# Fitting a nanobody to a SelT/SelW/SelH family protein

The surface this nanobody covers is a helical face, where leucines sit among polar and charged side chains, together with a neighbouring strand. It belongs to our target, a SelT/SelW/SelH family protein from Anaerolineaceae, or possibly one domain of it.

Target sequence: MINKLSIEYCVPCQFEKSATDLAAILQDQFGLPKDAITLIPSKKIGTFEVMVNDELIYSKQKSGRLPQPDEIINLILLQKKDRGNG

Starting nanobody: QVQLVESGGGVVQPGRSLRLSCAASGSISSFNLIGWYRQAPGKQRELVASIITSDGDTNYADSVKGRFTISRDNSKNTMYLQMNSLKPEDTAVYYCYALKVYREGGRPYGPSSYWGQGTQVTVSS

Predicted structure:
Amino acid sequence: MINKLSIEYCVPCQFEKSATDLAAILQDQFGLPKDAITLIPSKKIGTFEVMVNDELIYSKQKSGRLPQPDEIINLILLQKKDRGNG
Amino acid sequence: QVQLVESGGGVVQPGRSLRLSCAASGSISSFNLIGWYRQAPGKQRELVASIITSDGDTNYADSVKGRFTISRDNSKNTMYLQMNSLKPEDTAVYYCYALKVYREGGRPYGPSSYWGQGTQVTVSS
């Protein structure tokens, strides 16, 4: 279950459209309410970081590219079995 | 150089069944997630079914729940999609899919997605 999702994105890089497009796809794919996704504008150059339930699932800082939406969907599906007992 | 090859598509009447197969040139247990997508003409590609390889958990699109079953045979490096009670709305090209996630110091990078070439399924009277 997705309780929180955030997308931190670089404003000077003009990543806002990428972030808003991804948010819309995830809302549709997972049936999320509009307030479940937080878009976080950032001045940090090159940033595009996706967190779900306090876990970083995608990092442009590490991957070197913007994600494809299908990749984020599947990373969320993989997270489903994360250890939830902690 | 992983290759995914689908088979089993065809033309069938509504209410009938088909079983799709996807053969991998490498070990399917090396991927984090495997599954099937489909794309109907003029529509976006959508996830149909997936398996998380570490524990075997499955996920299905709402439109196919109760009718489609994804499965795998690791010894044959093959996954399957059993499609029962087919409807005209299931008409699409079906793609075999695999995802591999990489980590460095516990932080994610990648992932890498692998796609088959597709097999046509047509449900028509």
């Amino acid at each position: 279950m997705i309780n929180k999702l955030s997308i931190e994105y670089c404003v000077p890089c003009q990543f806002e459209k990428s972030a808003t497009d991804l948010a819309a796809i995830l809302q549709d794919q997972f049936g999320l309410p509009k307030d479940a996704i937080t878009l976080i504008p950032s001045k940090k150059i090159g940033t595009f970081e996706v967190m779900v339930n306090d876990e970083l699932i995608y990092s442009k800082q590490k991957s070197g590219r913007l994600p494809q939406p299908d990749e984020i969907i599947n990373l969320i599906l993989l997270q489903k079995k994360d250890r939830g007992n902690g | 150089q992983v290759q995914l090859v689908e088979s089993g598509g065809g033309v069938v009447q509504p209410g009938r069944s088909l079983r799709l197969s996807c053969a991998a040139s490498g070990s399917i247990s090396s991927f984090n997630l495997i599954g099937w997508y489909r794309q109907a003409p003029g529509k976006q590609r959508e996830l149909v079914a997936s398996i998380i390889t570490s524990d075997g958990d499955t996920n299905y699109a709402d439109s196919v729940k109760g009718r489609f079953t994804i499965s795998r045979d690791n010894s044959k490096n093959t996954m399957y999609l059993q499609m029962n009670s087919l409807k005209p709305e299931d008409t699409a090209v079906y793609y075999c899919y695999a995802l591999k996630v990489y980590r460095e110091g516990g932080r994610p990078y990648g992932p890498s997605s692998y796609w088959g070439q597709g097999t046509q399924v047509t449900v028509s009277s």

All structures and binding outcomes here are computed, and none has been measured. Residues are numbered sequentially along each chain, with no antibody scheme. Each candidate is made from the best design so far, the parent, and every edit is in the binder.

## 1. Position 101

Suppose we introduce glycine in place of Val101, in CDR3. What happens to binding?

Predicted binding decreases. The valine rests against target Leu75, and with glycine no reliable bound arrangement emerges. Removing the side chain probably costs a hydrophobic contact and loosens the loop. Valine stays.

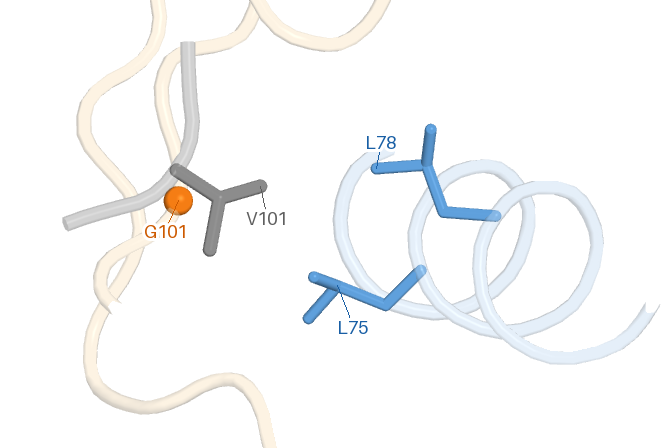
Glycine in place of Val101 near target Leu75 and Leu78, with the old side chain gray, the new residue orange and target residues blue. Throughout, dashed lines are the polar contacts of just the one model drawn; a bond that most other predictions lack is treated as absent in the text.

## 2. Position 111

Is alanine in place of Pro111, in CDR3, an improvement on the parent?

Yes, a predicted improvement. Alanine gives up proline's packing against target Tyr58, Glu71 and Leu75 but keeps the backbone hydrogen bond to target Arg65.

The binder also shifts. Its Arg103 gains a salt bridge to target Asp82, its Tyr109 pairs backbone to backbone with target Ser59, and its Ser113 meets target Glu71. Meanwhile, binder Arg107 leaves target Lys62, and binder Gly110 loses its hydrogen bond to target Ser63. Removing proline's rigid ring may let the loop settle better. This candidate becomes the parent.

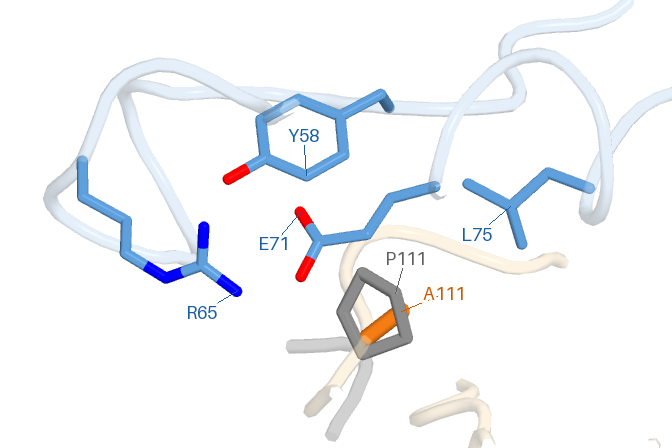
Alanine in place of Pro111, with target Tyr58, Arg65, Glu71 and Leu75.

## 3. Positions 103 and 109

Are tryptophan in place of Arg103 and histidine in place of Tyr109, both in CDR3, likely to make the binder stickier?

No, it is predicted to be far less sticky. In the parent, Arg103 pairs with target Asp82, while Tyr109 bonds to the backbone of target Ser59 and lies against target Lys62 and Ser63. The candidate cannot be placed with confidence. Tryptophan cannot form the salt bridge and histidine offers a smaller ring, so either could be responsible. Neither is kept.

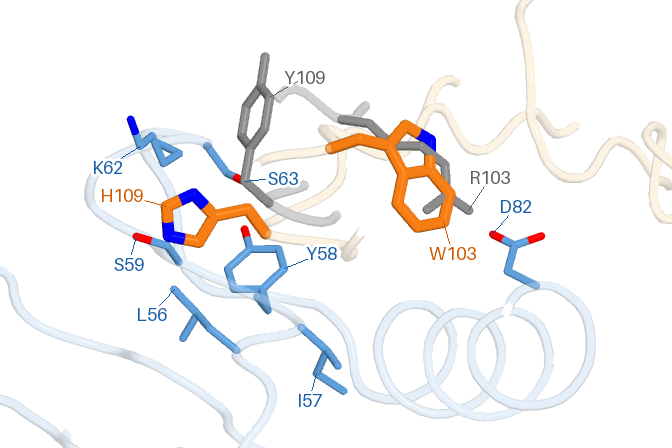
Tryptophan in place of Arg103 and histidine in place of Tyr109, with target residues including Ser59, Lys62, Ser63 and Asp82.

## 4. Positions 55 and 107

With tyrosine in place of both Asp55, in CDR2, and Arg107, in CDR3, would the binder lose grip?

Yes, its modelled grip loosens greatly. The parent's Asp55 forms a salt bridge with target Lys81, whereas its Arg107 only grazes target Glu55. No convincing complex forms with the tyrosines. The rings may be hard to accommodate, but we cannot tell which matters. The parent stands.

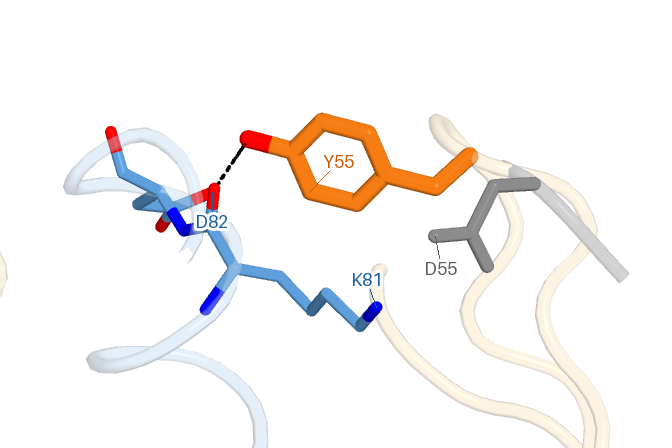
Tyrosine in place of Asp55, with target Lys81 and Asp82.

## 5. Position 113

What happens to binding if we put valine in place of Ser113, in CDR3?

Predicted binding falls sharply. The serine hydrogen-bonds to target Asp70 and Glu71, and the valine candidate finds no dependable position on the target. Valine has no hydroxyl to offer those acids, which may matter in this parent. The edit is set aside.

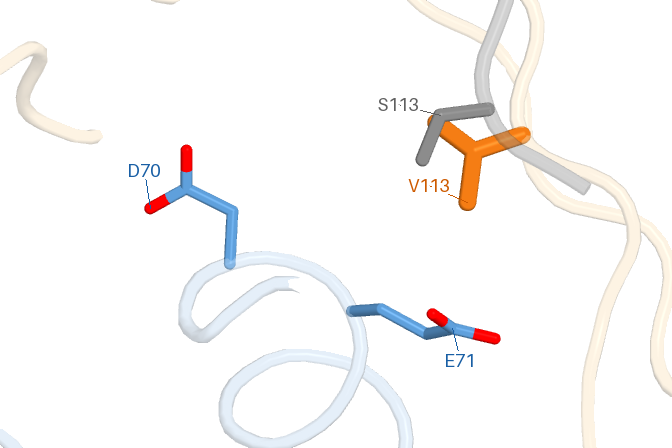
Valine in place of Ser113, with target Asp70 and Glu71.

## 6. Positions 55 and 107

Does lysine in place of both Asp55 and Arg107 improve on the parent?

Yes, it is computed to be an improvement. Binder Lys55 lies against target Lys81 without the former salt bridge, and binder Lys107 makes no lasting contact where arginine brushed target Glu55. These contacts do not explain the gain, though they suggest that this salt bridge is dispensable. Both lysines are carried forward.

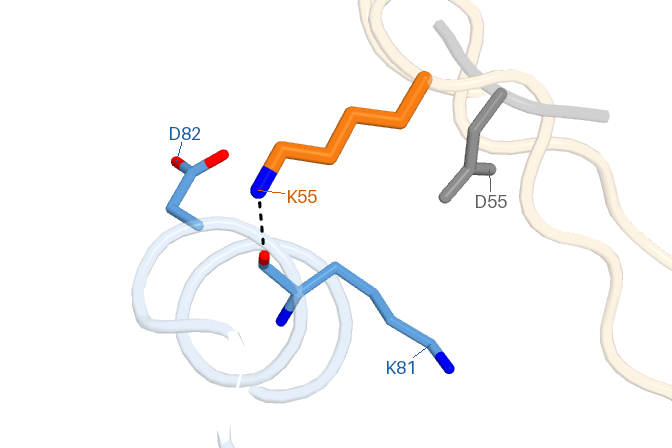
Lysine in place of Asp55, with target Lys81 and Asp82.

## 7. Positions 109 and 112

Will lysine in place of Tyr109 and tyrosine in place of Ser112, both in CDR3, make the binder stickier?

No, it is expected to be much less sticky. The parent's Tyr109 sits along target Ser59, Lys62 and Ser63, while its Ser112 hardly reaches target Arg65 and Glu71. The candidate has no trustworthy bound structure. A positive charge beside target Lys62 could be unfavorable, as could extra bulk at binder position 112. Both edits are dropped.

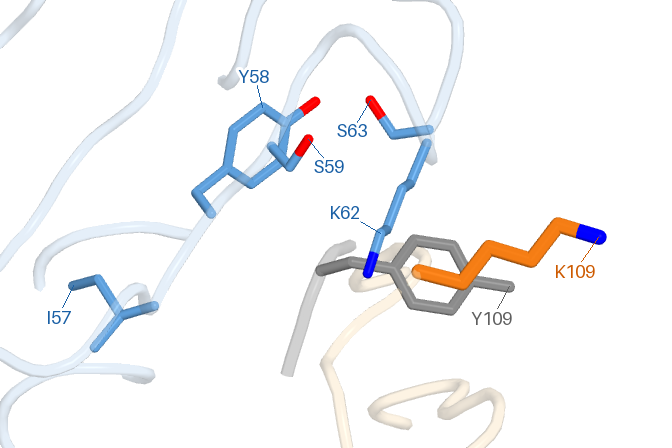
Lysine in place of Tyr109, with target Ile57, Tyr58, Ser59, Lys62 and Ser63.

## 8. Position 102

Would leucine in place of Tyr102, in CDR3, loosen the binder's grip?

No, its predicted grip tightens. Neither side chain holds a steady contact with the target. Elsewhere, binder Ala111 gains packing against target Leu75, and binder Pro108 draws away from target Ile57. The benefit is presumably indirect, through the shape of the loop. Leu102 joins the parent.

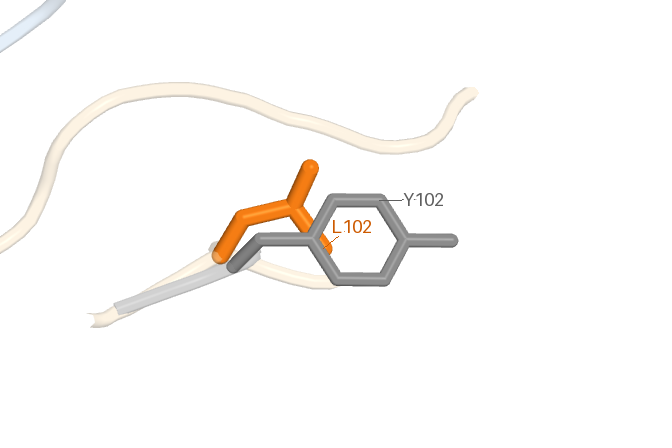
Leucine in place of Tyr102, with no target residue near enough to draw.

## 9. Position 113

Now we introduce aspartate in place of Ser113. What does binding do?

It is predicted to drop steeply. Serine touches and hydrogen-bonds to target Glu71, whereas aspartate keeps no stable contact, plausibly because like charges repel. Binder Glu104 gains contact with target Lys62, and binder Ala111 a backbone hydrogen bond to target Glu71, but these do not compensate. The parent is unchanged.

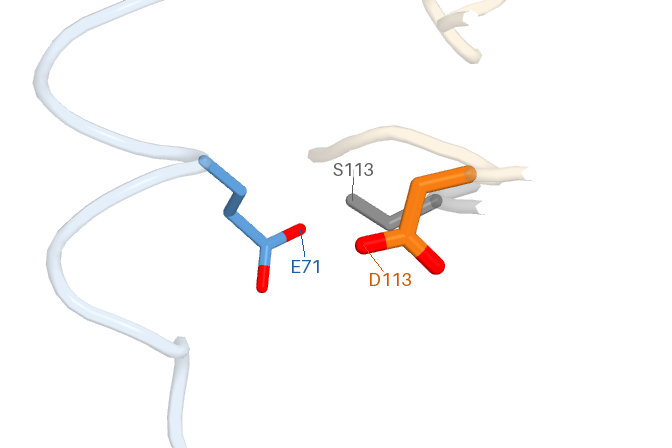
Aspartate in place of Ser113, with target Glu71.

## 10. Positions 32 and 113

Is aspartate in place of Asn32, in CDR1, together with valine in place of Ser113, a step forward?

Yes, the prediction improves. Binder Asp32 rests on target Leu78 as asparagine did. Binder Val113 loses serine's hydrogen bond and only skims target Asp70 and Glu71. Elsewhere, binder Tyr97 gains packing and a hydrogen bond with target Asp70, binder Glu104 meets target Lys62, and binder Leu33 leaves target Leu78.

Valine alone does badly in candidate 5, so its effect appears to depend on context. We cannot simply credit Asp32, because the parent has also changed since then. Both edits are kept.

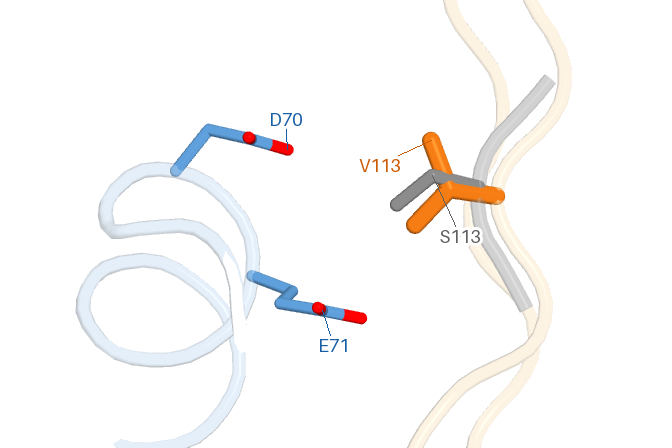
Valine in place of Ser113, beside target Asp70 and Glu71.

## 11. Position 52

Is leucine in place of Ile52, in CDR2, likely to make the binder stickier?

No, predicted stickiness is about the same. Both side chains nestle against target Leu78 and Lys81, so this spot seems to accept either hydrophobic shape. Isoleucine stays.

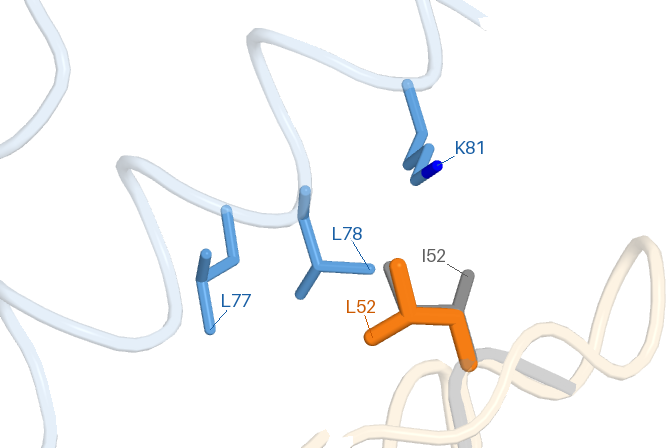
Leucine in place of Ile52, with target Leu77, Leu78 and Lys81.

## 12. Position 108

With isoleucine in place of Pro108, in CDR3, would the binder lose grip?

No, its computed grip stays roughly level. Proline only brushes target Leu56 and Ile57, while isoleucine makes fuller contact with the latter. An added contact need not bring a net gain, and the parent keeps proline.

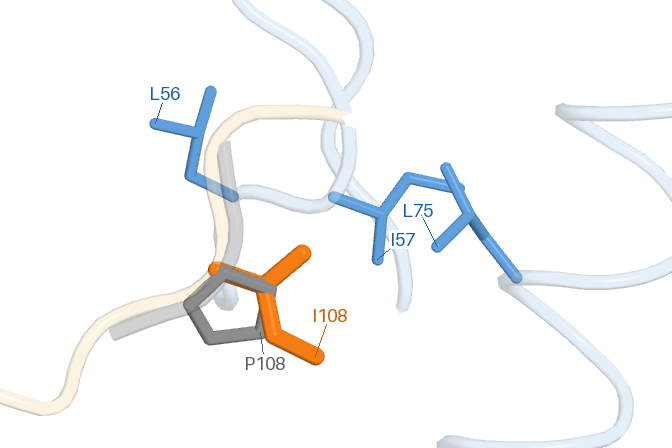
Isoleucine in place of Pro108, with target Leu56, Ile57 and Leu75.

## 13. Positions 97 and 99

What happens to binding with threonine in place of Tyr97 and isoleucine in place of Leu99, both in CDR3?

Modelled binding decreases greatly. The tyrosine hydrogen-bonds to target Asp70 and Asn74, but threonine makes no steady contact, probably because it is too short. Binder residue 99 moves from target Glu71 to Asn74.

Binder Leu33 regains target Leu78, and the backbone of binder Ala111 bonds to target Glu71. However, binder Arg103 loses its salt bridge to target Asp82, and binder Tyr109 its backbone bond to target Ser63. Losing Tyr97 is a plausible cause, though the edits are not separated. Neither is kept.

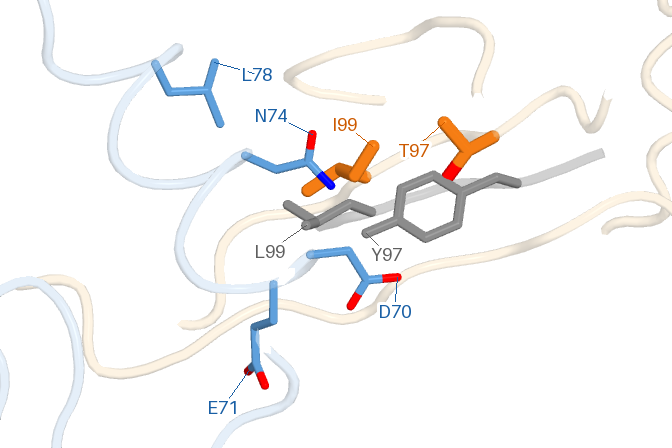
Threonine in place of Tyr97 and isoleucine in place of Leu99, with target Asp70, Glu71, Asn74 and Leu78.

## 14. Position 110

Does lysine in place of Gly110, in CDR3, improve on the parent?

No, it is a large predicted step backward. Glycine lies in light contact with target Ile57, Tyr58, Ser63 and Leu75, and with lysine the binder's placement becomes uncertain. There may be no room for a long side chain, or the loop may need glycine's backbone freedom. Glycine stays.

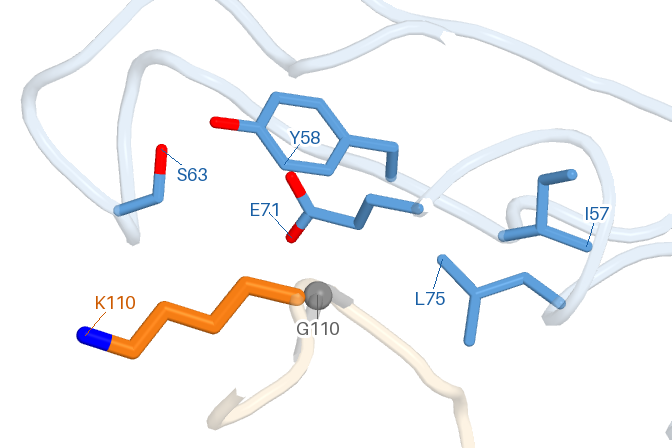
Lysine in place of Gly110, with target Ile57, Tyr58, Ser63, Glu71 and Leu75.

## 15. Positions 32 and 109

Are tryptophan in place of Asp32 and leucine in place of Tyr109 likely to add stickiness?

No, the binder is predicted to be far less sticky. The parent's Asp32 touches target Leu78, and its Tyr109 engages target Ser59, Lys62 and Ser63. The candidate yields no reliable complex. Tryptophan may crowd the helix, or leucine may be a poor substitute for a flat ring. The parent stands.

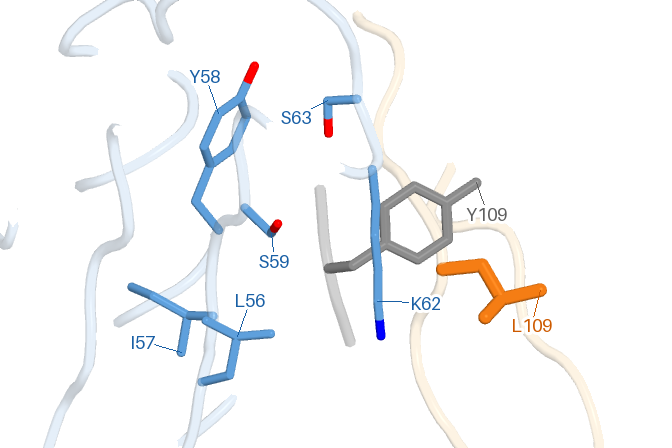
Leucine in place of Tyr109, laid onto the parent's pose, with target residues including Ser59, Lys62 and Ser63.

## 16. Positions 33 and 109

Would serine in place of Leu33, in CDR1, and phenylalanine in place of Tyr109 weaken the grip?

Yes, the predicted grip loosens a great deal. Serine replaces leucine's packing against target Asn74 with a hydrogen bond, and phenylalanine keeps tyrosine's contacts except the backbone bond to target Ser63.

Binder Tyr37 and Arg45 gain polar bonds to target Asp70, and binder Asn59 meets target Leu77. Yet binder Tyr97, Arg103 and Ala111 lose, respectively, the hydrogen bond to target Asp70, the salt bridge to target Asp82 and the packing against target Leu75. Either edit could drive this rearrangement, and neither is kept.

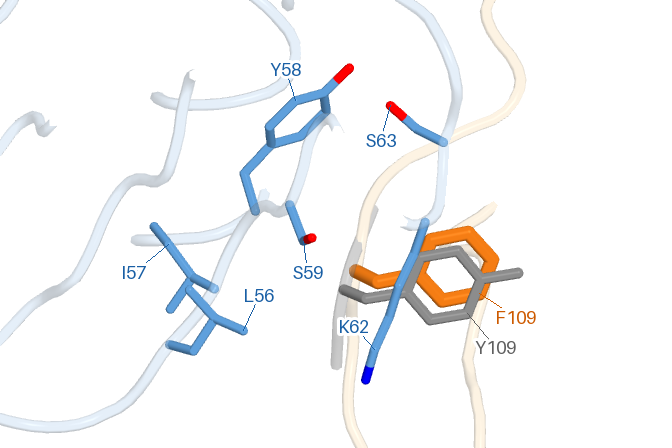
Phenylalanine in place of Tyr109, with target residues including Ser59, Lys62 and Ser63.

## What the predictions favor

The best design is candidate 10, predicted to bind far better than the start. It carries the edits to Asp32, Lys55, Leu102, Lys107, Ala111 and Val113, and its interface is modelled with confidence.

Final nanobody: QVQLVESGGGVVQPGRSLRLSCAASGSISSFDLIGWYRQAPGKQRELVASIITSKGDTNYADSVKGRFTISRDNSKNTMYLQMNSLKPEDTAVYYCYALKVLREGGKPYGASVYWGQGTQVTVSS

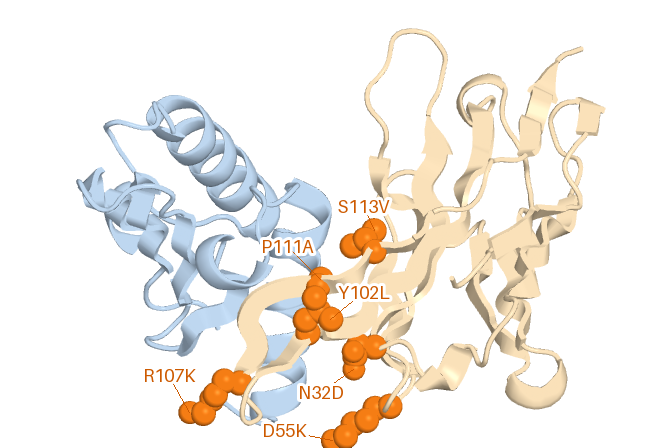
The final complex, with the target pale blue, the binder pale orange and side chains that differ from the start as orange spheres.

Along the helix, the predictions favor tyrosines at binder positions 37 and 97, long enough to reach target Asp70 and Asn74. Hydrophobic side chains at binder positions 33, 52, 99 and 101 cover target Asn74, Leu78, Glu71 and Leu75, respectively. Complementary charges pair binder Arg103 with target Asp82, and binder Glu104 with target Lys62.

Beside the strand, they favor binder Tyr109, whose backbone pairs with target Ser59, followed by the small residues Gly110 and Ala111. Every candidate replacing Tyr109 fares far worse, although each also carries a second edit.

They disfavor removing the side chain of binder Val101, putting lysine at position 110, or bringing an acid at position 113 up to target Glu71. Valine at 113 is favored only in the later combination, so an edit is best judged in the design that will carry it.